Designing a nanobody against an alphaproteobacterial tail protein

The surface in question is a patch of strands and neighbouring loops on a tail protein from Alphaproteobacteria, with nonpolar side chains lying among polar ones. The binder is a nanobody of 122 residues. Every structure and binding effect described here is a computed prediction, not a measurement.

Target sequence: MITPGRLDLTVQRWSPFDYTIQLPVGIDFTGATAAMQARLYRDAPGEPILSLVNASSAGQGLSFTTETTDDIATSFLRIRINETTAEAILLNAGKAGADVVLAYDIHITGGGFAKTRWYEGALIVRAGATQ

Starting nanobody: QVQLQESGGGSVQAGGSLKLSCAASGRTLSDYFIGWFRQAPGQDREFVATILEDGSTVYADSVKGRFTISRDNAKNTGYLQMNSLKPEDTAVYYCAASPPFYTSSGKALVYWGQGTQVTVSS

Computed backbone of the complex, before any changes:
Amino acid sequence: MITPGRLDLTVQRWSPFDYTIQLPVGIDFTGATAAMQARLYRDAPGEPILSLVNASSAGQGLSFTTETTDDIATSFLRIRINETTAEAILLNAGKAGADVVLAYDIHITGGGFAKTRWYEGALIVRAGATQ
Amino acid sequence: QVQLQESGGGSVQAGGSLKLSCAASGRTLSDYFIGWFRQAPGQDREFVATILEDGSTVYADSVKGRFTISRDNAKNTGYLQMNSLKPEDTAVYYCAASPPFYTSSGKALVYWGQGTQVTVSS
């Protein structure tokens, strides 16, 4: 089965986060579903600190796009986090002024795969000065 | 820069087997997806199989159970073992390599080989 790719993500407070991952060439993830959650530690109980699901490309969440070149499909997973969401994380999870480090992963269903953990790592929410 | 060279193509009777190789130079591909695609005359290039950096594999339905993709990271080489070949498998076979990394442009980064001909006679 797939071993999740290690990917540490950094979210700057007071700025929106926008990050795009290239998925394997030739596998079409159009219409795939995805979920990303971040928690204080793996399997921490209760509500996740951050929870993203599919959204339109203009909204906060996870979205898939597919480029076709020479009739070969390549899909991309876009991760968007609004600045207000990142602000709430710092207020709820860490010391004032300190960075917050969370454990996260991303599950994807699609492209011919059942629900699978594709990525995992640290989600680092960095404090800032300019608001 | 990555350069890919396919080898192992040729002519075979239906039911036969061939093994294609894709040797990479210029960059180590251990973190890359490696894929095989094919194009028959007058048709669009189509997906055959891909192997992910962790060794997981995905196959087109038309080749499942007959083709096996593999990789040898020490030799920087991908392979496609093709068994139970049919005349419909006749095509130029292309190797491709791409990284699973971030791209802000949304434009795919893919390196292609030159292709190797596979001909399956009835």

Residues are numbered sequentially along each chain, not by an antibody scheme. Mutations are always in the binder, in its binding loops (the CDRs). Each mutant is made from, and compared with, the working design, meaning the best so far. At first this is the starting nanobody, which has no reliable modelled position on the target.

Mutant 1. Could you check whether F101L+Y102G, in CDR3, gives the target a stronger partner than the working design? Prediction: no, a weaker one. One aromatic ring becomes a smaller aliphatic group and the other disappears. That may remove useful packing surface, but neither design docks reliably, so contacts cannot settle the matter.

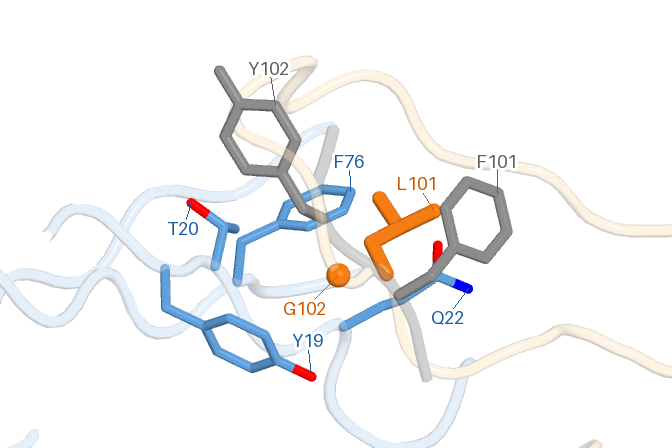
F101L+Y102G near target Y19, T20, Q22 and F76, with the old binder laid onto the new pose; in close-ups, old side chains are gray, new ones orange and target residues blue. Dashes in these pictures mark polar contacts in a single prediction; only those that persist from model to model count as bonds in the text.

Mutant 2. Does L109N, in CDR3, retain, exceed or fall short of the working design's binding? Prediction: it falls short. A hydrophobic side chain gives way to a polar amide of similar size. The binder still finds no settled position, leaving no contacts to explain the drop.

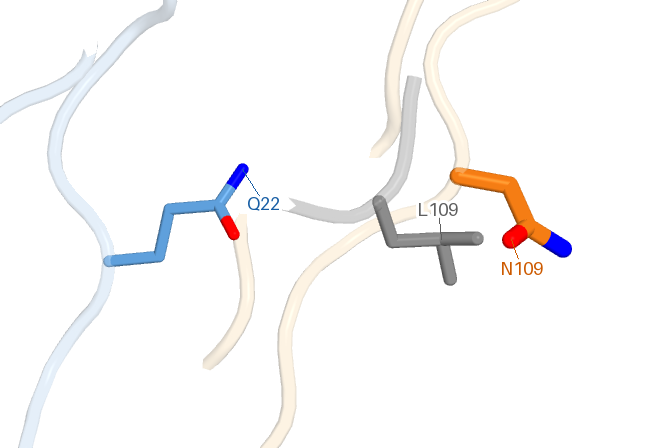
L109N beside target Q22.

Mutant 3. Consider S56F+A108Y, in CDR2 and CDR3. Does it raise, lower or preserve binding? Prediction: it lowers it. Two small side chains become large rings, yet the placement stays uncertain. Added aromatic surface is apparently not enough in itself.

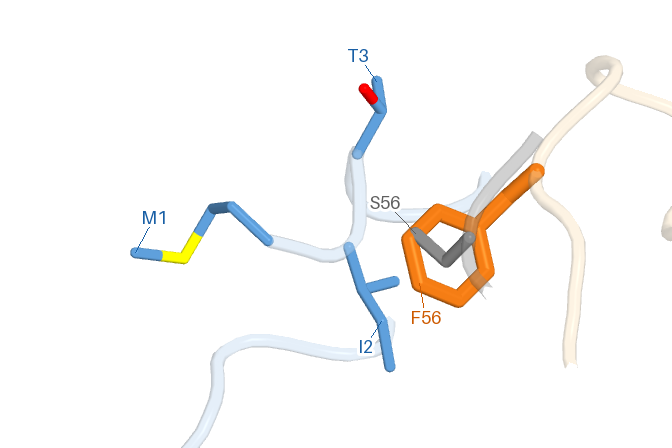
S56F with target M1, I2 and T3.

Mutant 4. Would E53H+F101W, in CDR2 and CDR3, make a stronger partner? Prediction: yes, a stronger one. The binder now takes up a definite position. Its H53 rests against target G5, while W101 only grazes target Y19 and Q22. A largely neutral ring may lie against exposed glycine backbone more comfortably than a carboxylate does, though this pair cannot apportion the credit. Both mutations enter the working design.

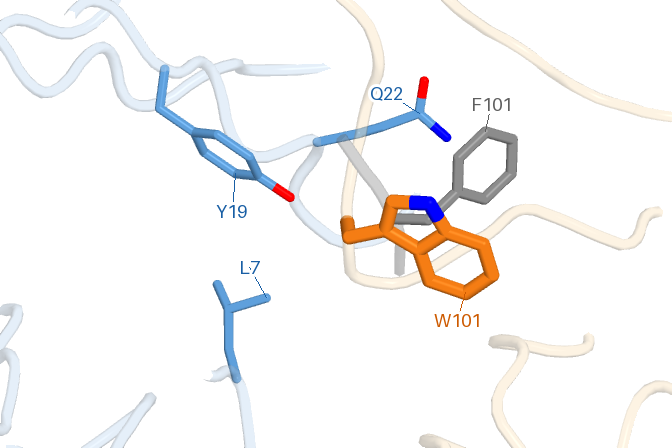
F101W with target L7, Y19 and Q22.

Mutant 5. Determine whether F33L+S56G, in CDR1 and CDR2, matches, exceeds or falls short of the working design. Prediction: its binding falls short. Binder F33 had packed against target L23 and P24, and S56 had hydrogen-bonded to the backbone of target M1. Without the ring and the hydroxyl, the docking becomes uncertain again. Either loss could be responsible.

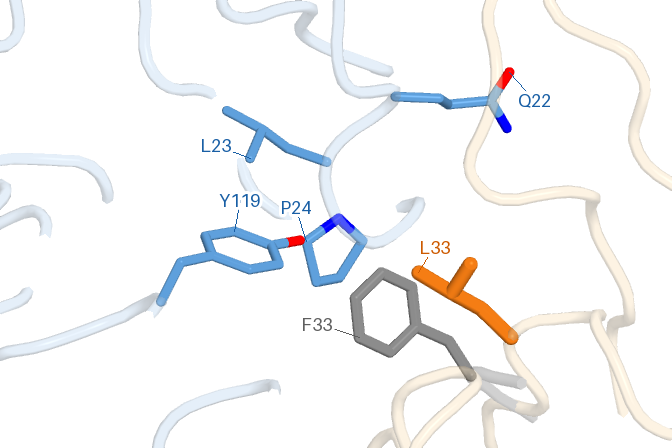
F33L with target Q22, L23, P24 and Y119.

Mutant 6. Take S56N+V58T, both in CDR2. Is binding raised, lowered or preserved? Prediction: roughly preserved. Binder N56 gives up the bond to target M1, and D54 loses its bond to the backbone of target T3. Where V58 touched target I27 and F113, the more polar T58 reaches only F113, but binder framework residue F47 picks up I27, perhaps compensating. The working design is unchanged.

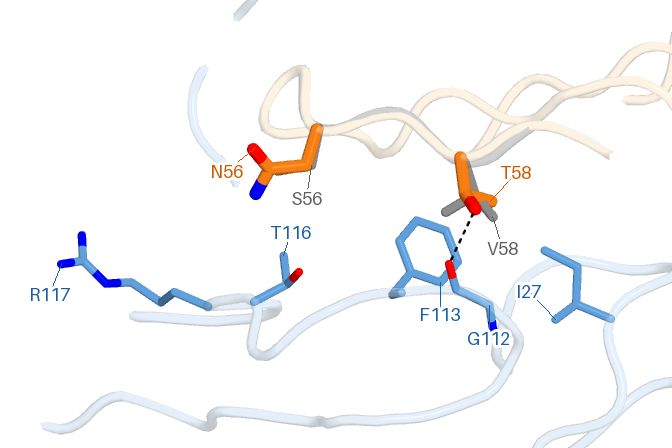
S56N+V58T with target I27, G112, F113, T116 and R117, the old binder laid onto the new pose.

Mutant 7. Does F33Y+Y102R, in CDR1 and CDR3, give the target a stronger partner? Prediction: yes, it does. Binder Y33 keeps the packing on target L23 and P24 and adds a hydrogen bond to target Y119. Binder Y102 had lain across target T20, I21, Q22 and F76; R102 packs on just T20 and F76 but also hydrogen-bonds to T20. The backbone of binder W101 gains a bond to target Q22. Each new side chain combines a nonpolar body with a polar tip, which plausibly suits this mixed surface. Both are carried forward.

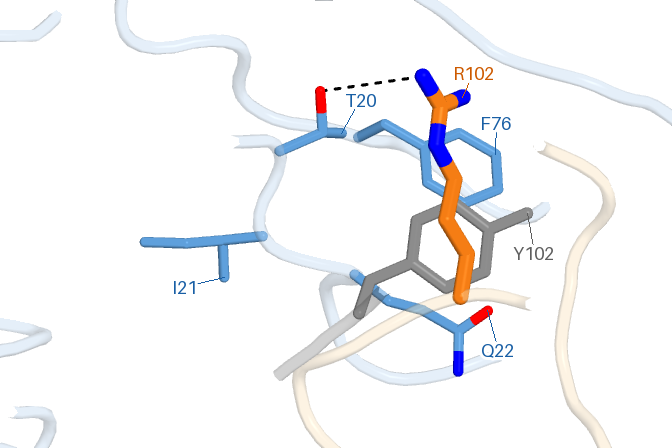
Y102R with target T20, I21, Q22 and F76.

Mutant 8. Will L52N+R102K, in CDR2 and CDR3, retain, exceed or fall short of the working design's binding? Prediction: it falls short. Binder L52 had nestled against target I2, P24 and W118, whereas polar N52 makes no lasting contact. K102 keeps the positive charge and still touches target T20, bonding backbone to backbone, but leaves target F76. Binder W101 also loses its bond to target Q22. Reduced hydrophobic packing at both sites is a likely cause.

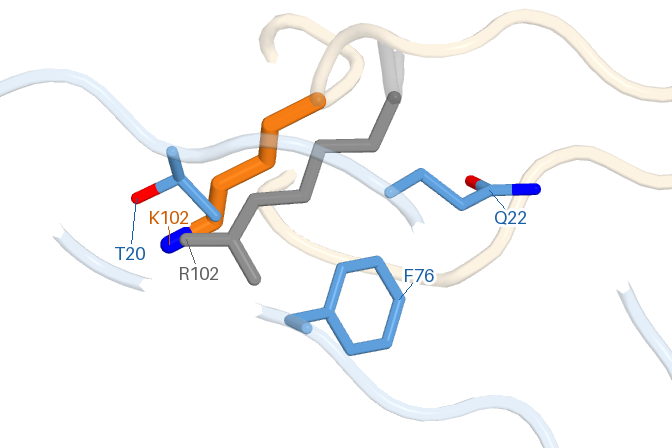
R102K with target T20, Q22 and F76.

Mutant 9. Consider P100L+A108Y, both in CDR3. Does it raise, lower or preserve binding? Prediction: it lowers it sharply. Binder P100 had made a backbone-to-backbone hydrogen bond with target Q22, and A108 had sat against target T74. The mutant has no dependable placement. Proline's rigidity may hold the loop in shape, or tyrosine may be too large for alanine's space.

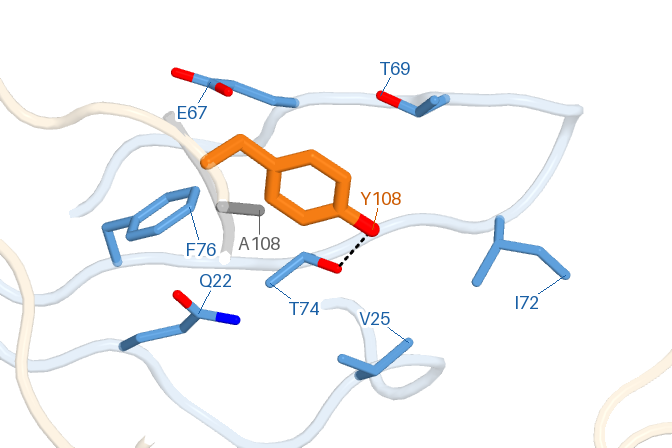
A108Y with target Q22, V25, I72, T74 and F76.

Mutant 10. Can you tell whether Y33D+R102Y, in CDR1 and CDR3, makes a stronger partner? Prediction: no, a far weaker one. The binder loses its defined position, and with it the hydrogen bonds to target Y119 and T20. Tyrosine at 102 was compatible with docking in mutant 4, so suspicion falls mainly on D33, a short, charged side chain replacing a ring that covered nonpolar target L23 and P24.

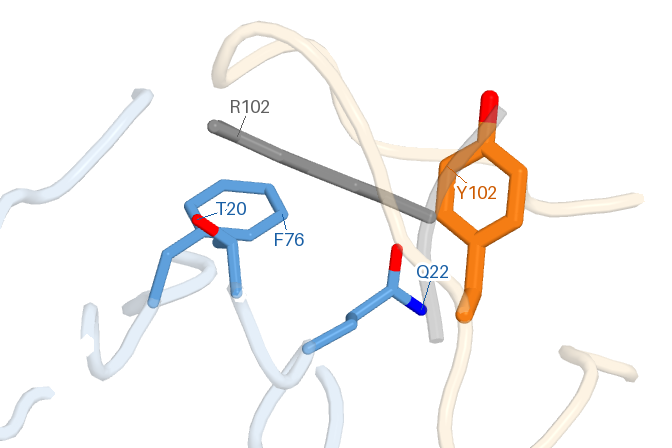
R102Y with target T20, Q22 and F76.

Mutant 11. Determine whether L52Y, in CDR2, retains, exceeds or falls short of the working design's binding. Prediction: it falls far short. This mutation alone unsettles the docking. The space by target I2, P24 and W118 probably fits leucine but not a longer, rigid ring. Together with mutant 8, this suggests that both size and nonpolar character matter here.

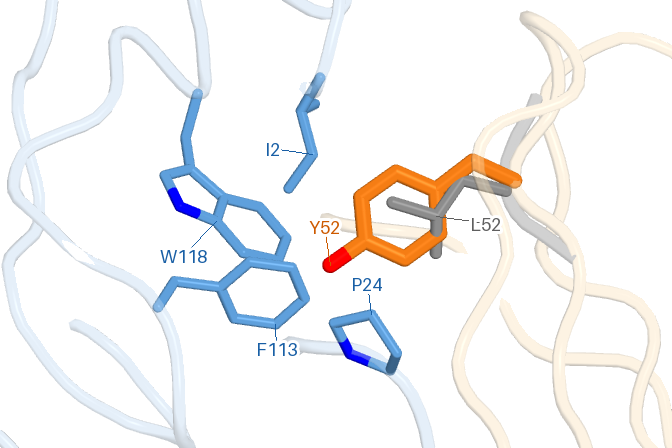
L52Y with target I2, P24, F113 and W118, the mutant laid onto the earlier design's pose.

Mutant 12. Take S98G+R102Q, both in CDR3. Does binding rise, fall or hold? Prediction: it falls steeply. Binder S98 had only brushed target Q22 and V25, while R102 had engaged target T20 and F76. No reliable arrangement remains. Glutamine may lack arginine's reach, and glycine may loosen the loop even where little contact is at stake.

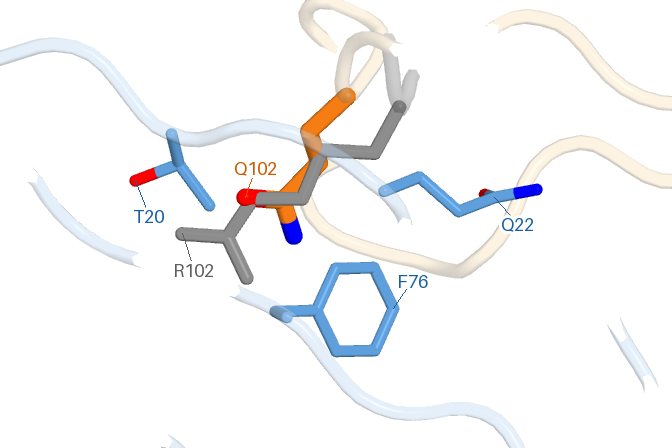
R102Q with target T20, Q22 and F76.

Mutant 13. Is T50Y+H53L, both in CDR2, a stronger partner for the target? Prediction: no, a weaker one. Binder T50 scarcely reached target I27; Y50 packs on target P24, V25 and I27 and hydrogen-bonds to the V25 backbone. However, binder L52 loses target I2 and P24, and framework F37 loses target I72. L53 still touches target G5 but cannot make histidine's hydrogen bond to its backbone. The new ring's contacts seem not to repay these losses.

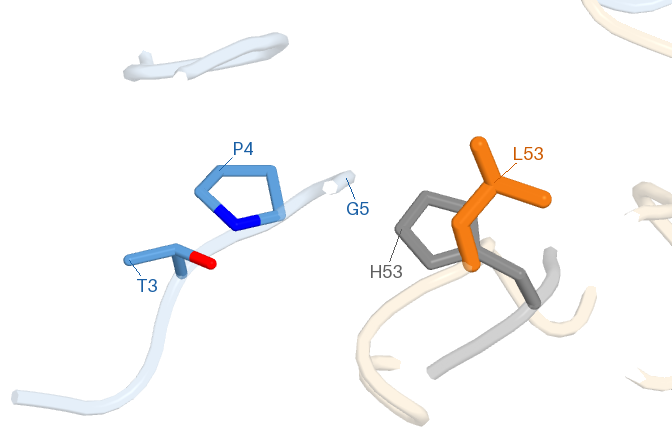
H53L with target T3, P4 and G5.

Mutant 14. Does H53E, in CDR2, keep, exceed or fall short of the working design's binding? Prediction: it falls far short. Restoring the original glutamate removes histidine's packing and hydrogen bond at target G5, and the binder no longer docks convincingly. This isolates half of mutant 4 and shows that H53 matters in the current design. Histidine can donate a hydrogen bond to a backbone carbonyl, which neither charged glutamate nor leucine can do, and that may explain the preference.

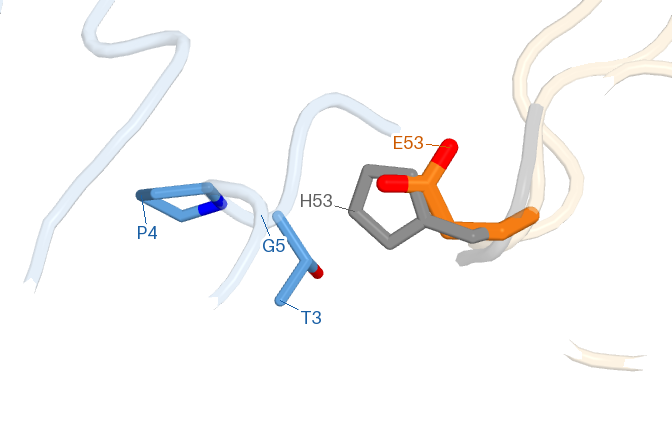
H53E with target T3, P4 and G5.

Mutant 15. Consider Y33W, in CDR1. Does it raise, lower or preserve binding? Prediction: it lowers it greatly. Binder W33 still packs on target L23 and P24 and also touches Q22, but tyrosine's bond to target Y119 is gone. Binder P99, P100 and W101 all lose their backbone hydrogen bonds to target Q22. The bulkier ring appears to displace CDR3, whose new contacts, including a bond from P100 to target Y119, do not make up the difference.

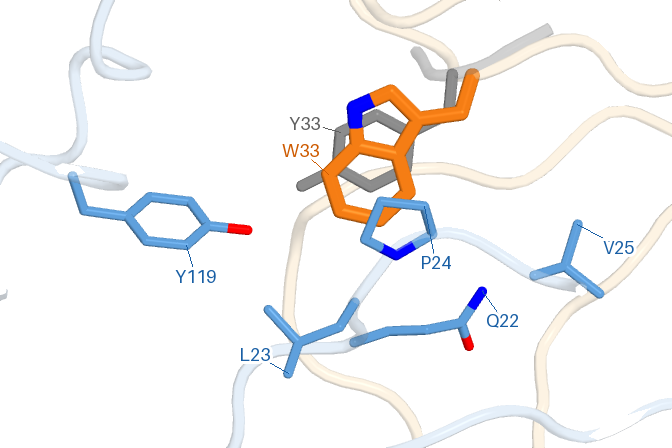
Y33W with target Q22, L23, P24, V25 and Y119.

Mutant 16. Could you check whether V58H, in CDR2, gives the target a stronger partner? Prediction: no, a roughly equivalent one. Binder H58 packs on target I27 and F113 just as valine did, although L52 slips off target I2 and W101 loses its bond to target Q22. As in mutant 6, position 58 seems tolerant. The working design keeps valine.

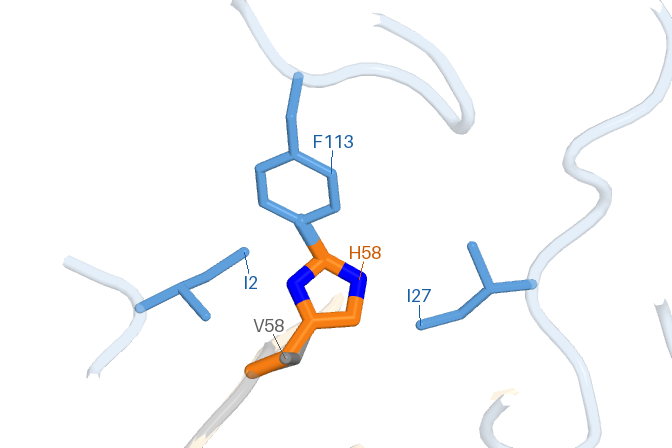
V58H with target I2, I27 and F113, the old binder laid onto the new pose.

Mutant 17. Determine whether D54S, in CDR2, retains, exceeds or falls short of the working design's binding. Prediction: it far exceeds it. Like aspartate, binder S54 packs on target T3 and hydrogen-bonds to its backbone. Neighbouring H53 gains a bond to the backbone of target R6, while binder L52 and W112 lose contact with target I2 and I72, respectively. These shifts hardly explain so large a gain. Serine may do aspartate's job without the cost of stripping water from a charge. The mutation is kept.

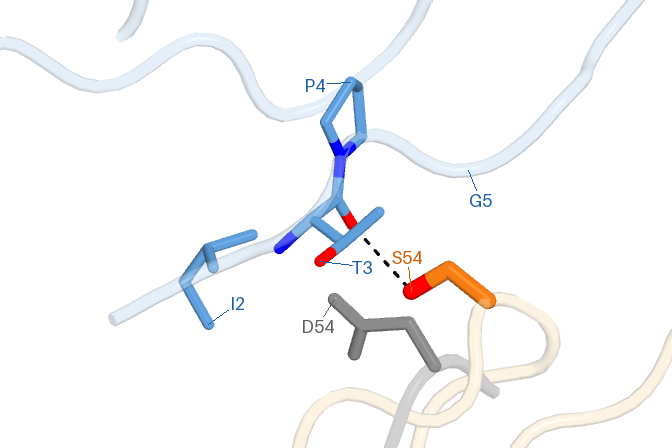
D54S with target I2, T3, P4 and G5.

The best design overall is mutant 17, which carries F33Y+E53H+D54S+F101W+Y102R. It is predicted to bind far better than the starting nanobody, with a confidently modelled interface.

Final nanobody: QVQLQESGGGSVQAGGSLKLSCAASGRTLSDYYIGWFRQAPGQDREFVATILHSGSTVYADSVKGRFTISRDNAKNTGYLQMNSLKPEDTAVYYCAASPPWRTSSGKALVYWGQGTQVTVSS

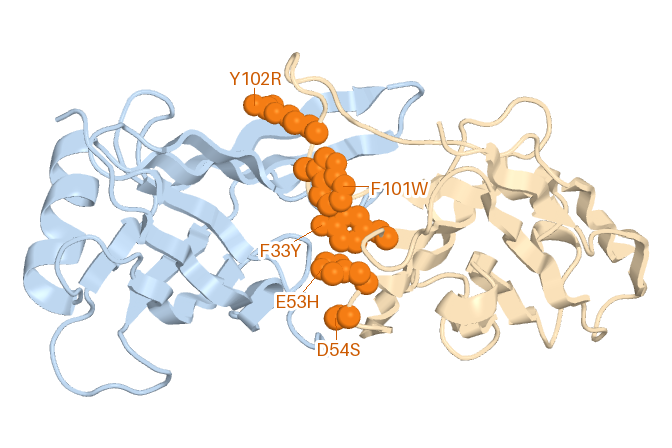
The whole final complex, with the target pale blue, the binder pale orange and side chains that differ from the start shown as orange spheres.

What does this target want from a binder? Along its N-terminal loop, from T3 to R6, the predictions favor uncharged hydrogen-bonding partners for the backbone: histidine at binder 53 and serine at 54, supported by S56. Beside target L23, P24 and W118, they favor closely fitted packing from leucine at binder 52 and tyrosine at 33, whose hydroxyl reaches target Y119.

Target Q22 anchors the backbone of binder P99, P100, W101 and L109, so the shape of CDR3 appears worth preserving. Arginine at binder 102 suits target T20 and F76, though it was never changed alone. Binder framework residues F37, R45 and F47 cover the patch formed by target V25, G26 and I72, and position 58 is comparatively forgiving.

The clearest things to avoid, by these predictions, are acidic side chains at binder 53 and 54, oversized rings at 33 and 52, and added bulk that gains contacts while displacing existing ones.